Q: The target is a Streptomyces acyl carrier protein: MSAQDLDPRTLDAMVKEILALRLRVAPDQLSDAFTLEDLGMDSLLLAESLTALETRFDVVIDPVRFAERLTPSLSLGALISELAAQIGAAR
The starting binder is an antibody Fv, numbered sequentially along each chain: VH: EVQLVQSGAEVKKPGASVKVSCKASGYTFTNYAMHWVRQAPGQGLEWIGGIPPLLGATVYRRKFQGRVTMTADTSTSTVYMELSSLRSEDTAVYYCAREYSGTENDVWGQGTLVTVSS VL: DVQVTQSPSSLSASVGDRVTITCRSSQSLKRIFRKAGVSWYLHKPGKAPQLLIYEASSRASGVPDRFSGSGSGTDFTLTISSLQPEDFATYYCMQLPFFSATFGQGTKVEIK
How does it sit?

A: All structures and outcomes here are computed predictions, not measurements. Heavy CDR-H1 and CDR-H2 meet a helical surface that includes target Ser43, Leu44, Ala47 and Pro63. Light CDR-L1 and CDR-L3 cover hydrophobic residues such as target Phe34, Leu36 and Leu70, alongside the acidic Asp38 and Asp42. This design is our first reference.

Q: What does light Pro97Arg do in the first trial?

A: The CDR-L3 proline has no lasting target contact. Arginine is expected to enhance affinity and joins the reference. It forms a salt bridge with target Glu37, the likely source of the gain.

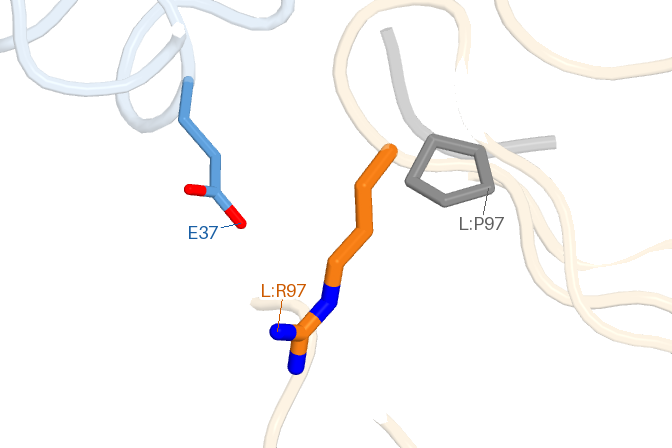
Light Pro97Arg beside target Glu37, with the old side chain gray, the new one orange and target residues blue. Here and below, any dashes link polar atoms that lie close in one sampled model; the description keeps to bonds found in a majority of the models.

Q: And light Lys30Tyr with light Phe33Trp?

A: In CDR-L1, Lys30 grazes target Asp38, while Phe33 lies against target Val25, Gln29, Leu30, Phe34 and Leu39. The pair is expected to reduce affinity sharply. The complex cannot be placed reliably. Tryptophan may crowd that mostly hydrophobic patch, but either mutation could be responsible.

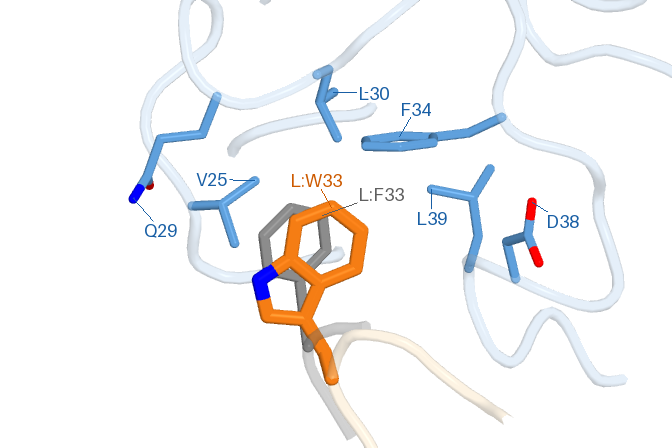
Light Phe33Trp with target Val25, Gln29, Leu30, Phe34, Asp38 and Leu39.

Q: What about light Phe99Ser?

A: This CDR-L3 ring rests on target Asp42 and Ser43. A large reduction in affinity is expected. No dependable binding arrangement emerges, perhaps because serine is too small to cover the same surface.

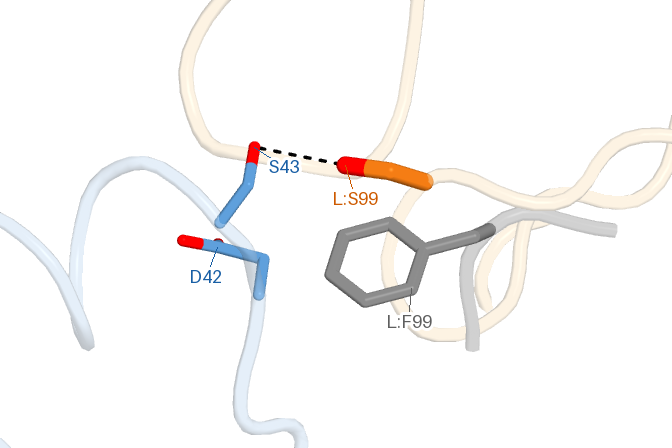
Light Phe99Ser with target Asp42 and Ser43.

Q: How does heavy Leu54Tyr fare?

A: The CDR-H2 leucine touches target Leu46, Ala47 and Pro63. Tyrosine is expected to reduce affinity. It instead reaches target Leu50 and hydrogen-bonds to target Glu54, apparently a poor trade for leucine's nonpolar fit.

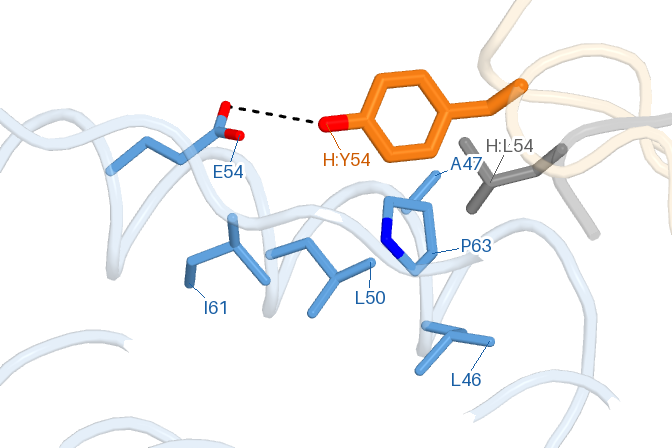
Heavy Leu54Tyr with target Leu46, Ala47, Leu50, Glu54, Ile61 and Pro63.

Q: And heavy Tyr32Trp?

A: This CDR-H1 tyrosine leans on target Leu44. Reduced affinity is expected. Tryptophan keeps the contact, but heavy Asn31 loses its backbone hydrogen bond with that leucine, while heavy Ala33 gains one to target Ser43. The larger ring may displace the loop.

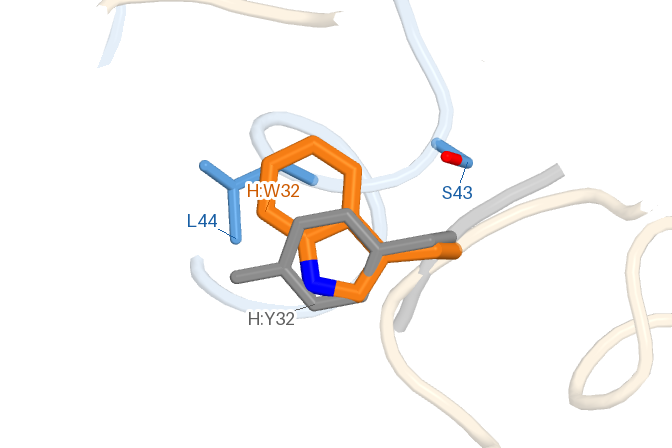
Heavy Tyr32Trp with target Ser43 and Leu44.

Q: What happens with heavy Asn31Ile plus light Ile32Pro?

A: Heavy Asn31 hydrogen-bonds through its backbone to target Ser43 and Leu44. Light Ile32 touches target Phe34 and Asp38, sharing a backbone hydrogen bond with the latter. Together the mutations are expected to reduce affinity greatly. Those bonds vanish, leaving the new isoleucine against target Ala47 and the proline against target Asp38. This trial cannot apportion the blame.

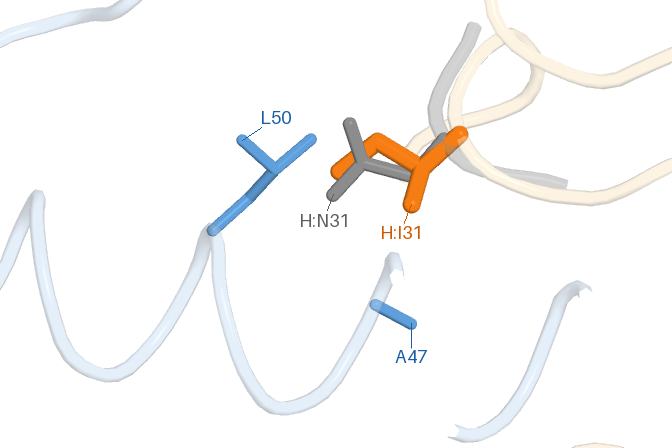
Heavy Asn31Ile with target Ala47 and Leu50, the old binder overlaid on the new pose.

Q: What about heavy Pro52Ile?

A: This CDR-H2 proline only brushes target Ser43. The mutation is expected to enhance affinity greatly, and it joins light Arg97 in the reference. Isoleucine makes the same faint contact, while light Arg34 and Phe98 lose packing against target Gly40 and Met41, respectively. The contacts do not explain the gain, though removing proline might let the loop settle better.

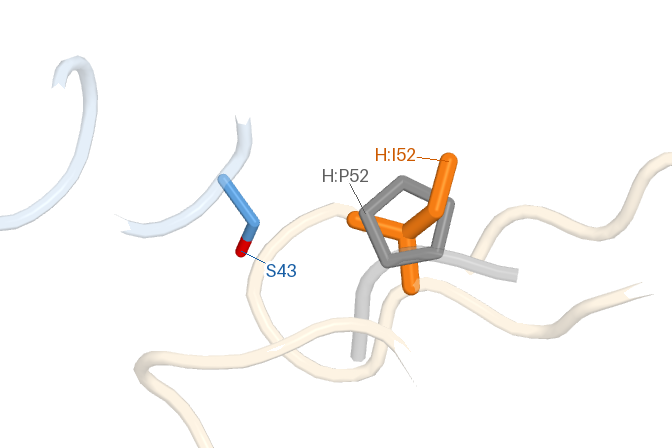
Heavy Pro52Ile with target Ser43.

Q: And heavy Asn31Ile alone?

A: The asparagine now touches target Ala47 and still makes backbone bonds to target Ser43 and Leu44. Replacing it is expected to reduce affinity steeply. Isoleucine lies against target Leu44 and Ala47 without either bond, and contacts shift in other loops. Asparagine may support a backbone shape suited to this helix's start.

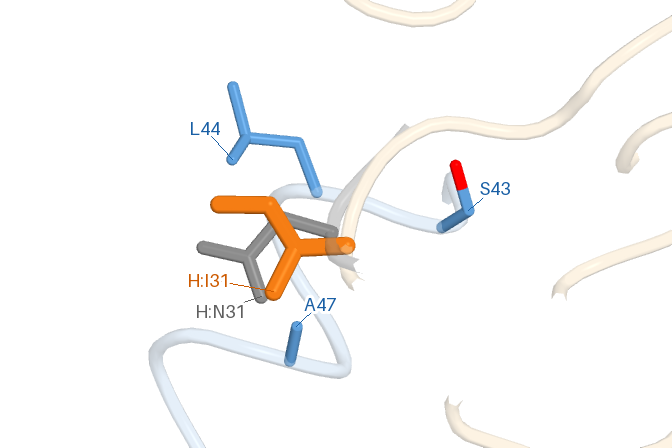
Heavy Asn31Ile with target Ser43, Leu44 and Ala47.

Q: What does heavy Tyr32Phe do?

A: Tyrosine's partner is target Leu44. Predicted affinity is essentially unchanged, so the reference stays. Phenylalanine preserves the contact, suggesting that the hydroxyl is dispensable and that a single ring fits better than tryptophan.

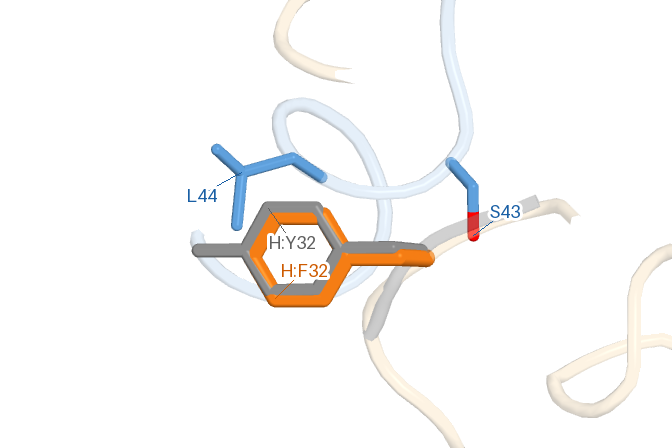
Heavy Tyr32Phe with target Ser43 and Leu44.

Q: How does heavy Leu54Tyr fare with heavy Ile52 present?

A: Leucine still sits against target Leu46, Ala47 and Pro63. This time a large reduction in affinity is expected. Tyrosine contacts target Leu46, Ala47 and Leu50 and hydrogen-bonds to the target backbone at Ser43 and Ala47. Both tyrosine trials give up target Pro63, and added hydrogen bonds seemingly cannot make up for the altered fit.

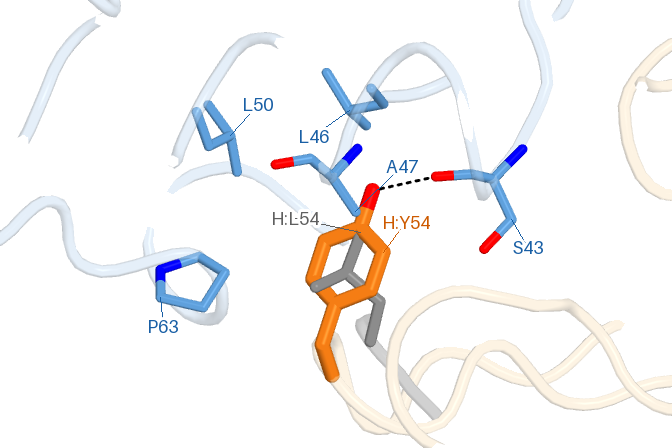
Heavy Leu54Tyr with target Ser43, Leu46, Ala47, Leu50 and Pro63.

Q: And heavy Tyr100Asn?

A: This CDR-H3 tyrosine skims target Leu44. Affinity is expected to hold steady, and the mutation is not kept. Asparagine's contact is equally marginal, so the ring probably contributes little.

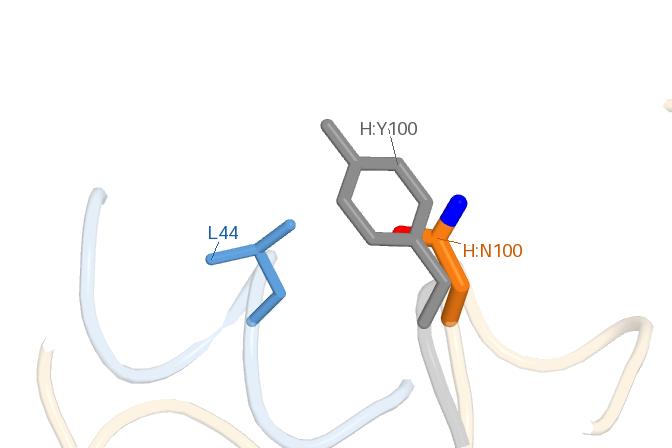
Heavy Tyr100Asn with target Leu44.

Q: What about light Ile32Leu?

A: Isoleucine meets target Phe34 and Asp38, with a backbone bond to the latter. No appreciable change in affinity is expected, and the reference stands. Leucine retains all these contacts, as seems reasonable for a similarly sized hydrophobic residue.

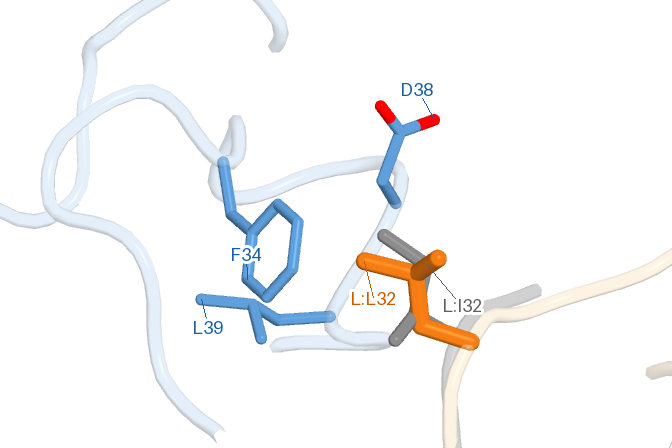
Light Ile32Leu with target Phe34, Asp38 and Leu39.

Q: And heavy Leu54Asp?

A: Leucine covers target Leu46, Ala47 and Pro63. Aspartate is expected to reduce affinity severely. It scarcely reaches target Pro63, and heavy Leu55 loses target Ala67. A short, charged side chain probably pays to shed water here while offering little packing.

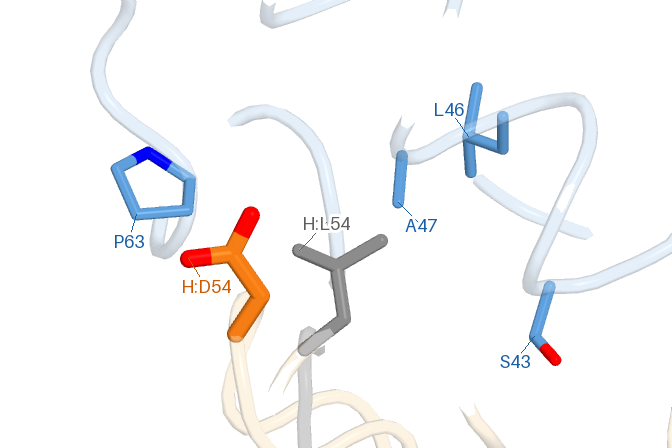
Heavy Leu54Asp with target Ser43, Leu46, Ala47 and Pro63.

Q: What comes of heavy Asn105Phe with light Ile32Pro?

A: Heavy Asn105, in CDR-H3, has no persistent target contact; light Ile32 touches target Phe34 and Asp38. The pair is expected to enhance affinity, and both enter the reference. Phenylalanine also finds no regular partner. Proline keeps the packing but, lacking an amide hydrogen, may be unable to make the backbone bond to target Asp38, which disappears. These contacts leave the gain unexplained, and neither mutation can be credited alone.

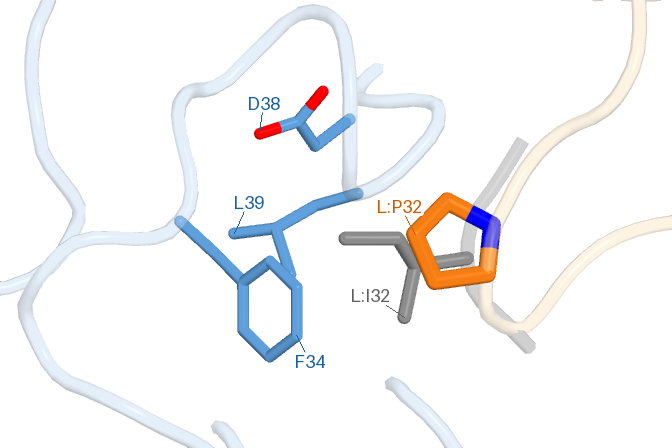
Light Ile32Pro with target Phe34, Asp38 and Leu39.

Q: And heavy Tyr32Asp with light Arg31Ala?

A: The tyrosine rests on target Leu44, and the CDR-L1 arginine on target Gly40. Greatly reduced affinity is expected. The modelled arrangement is too uncertain to assign contacts. Shortening both side chains may remove packing, but their effects cannot be separated.

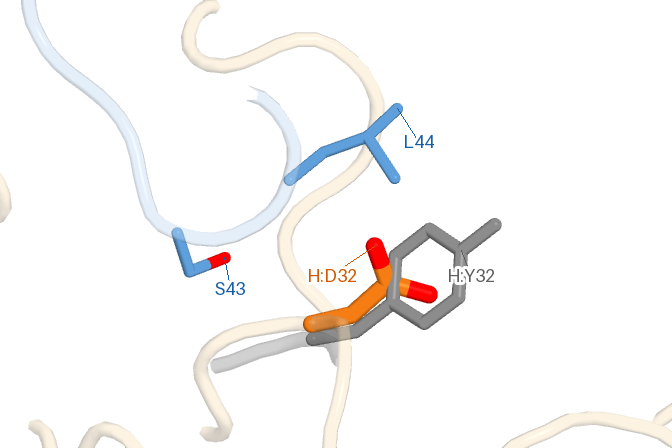
Heavy Tyr32Asp with target Ser43 and Leu44.

Q: What does heavy Ser101Gly do?

A: This CDR-H3 serine lightly contacts target Asp42 and Leu44. Expected affinity stays about level, so serine remains. Glycine just grazes target Asp42, suggesting that the side chain adds little.

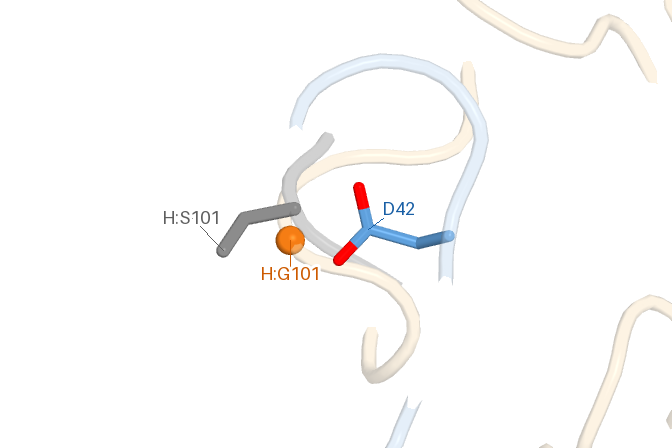
Heavy Ser101Gly with target Asp42.

Q: Which design is best overall?

A: It carries heavy Pro52Ile and Asn105Phe with light Ile32Pro and Pro97Arg: VH: EVQLVQSGAEVKKPGASVKVSCKASGYTFTNYAMHWVRQAPGQGLEWIGGIIPLLGATVYRRKFQGRVTMTADTSTSTVYMELSSLRSEDTAVYYCAREYSGTEFDVWGQGTLVTVSS VL: DVQVTQSPSSLSASVGDRVTITCRSSQSLKRPFRKAGVSWYLHKPGKAPQLLIYEASSRASGVPDRFSGSGSGTDFTLTISSLQPEDFATYYCMQLRFFSATFGQGTKVEIK
Together these are expected to enhance affinity greatly over the start, and the interface is predicted with confidence.

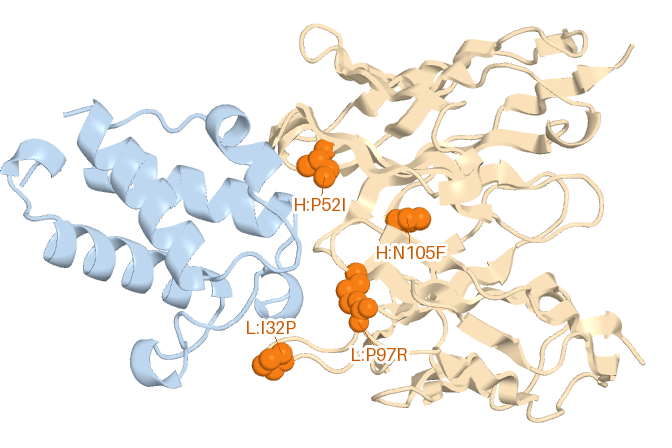
The final complex, target pale blue and binder pale orange, with side chains that differ from the start as orange spheres.

Q: What does this target want from a binder?

A: The predictions favor hydrophobic coverage flanked by positive charge. Light Arg34 and Arg97 pair with target Asp42 and Glu37. Light Phe33 and Phe98 cover nonpolar patches, and light Phe99 lays a ring over target Asp42 and Ser43. Heavy Leu54 and Leu55 supply aliphatic packing around target Leu46 and Pro63. Around target Leu44, the preference is for heavy Asn31 with its backbone bonds, and tyrosine or phenylalanine at heavy 32. Heavy Ile52 is favored too, as is heavy Phe105 together with light Pro32, for unclear reasons, while heavy 100 and 101 tolerate the smaller residues tried.

The predictions argue against tyrosine or aspartate at heavy 54, isoleucine at heavy 31, tryptophan at heavy 32 and serine at light 99. They also disfavor light Tyr30 with light Trp33, and heavy Asp32 with light Ala31. On this target's nonpolar helical surface, they favor a close fit over extra bulk or added hydrogen bonds.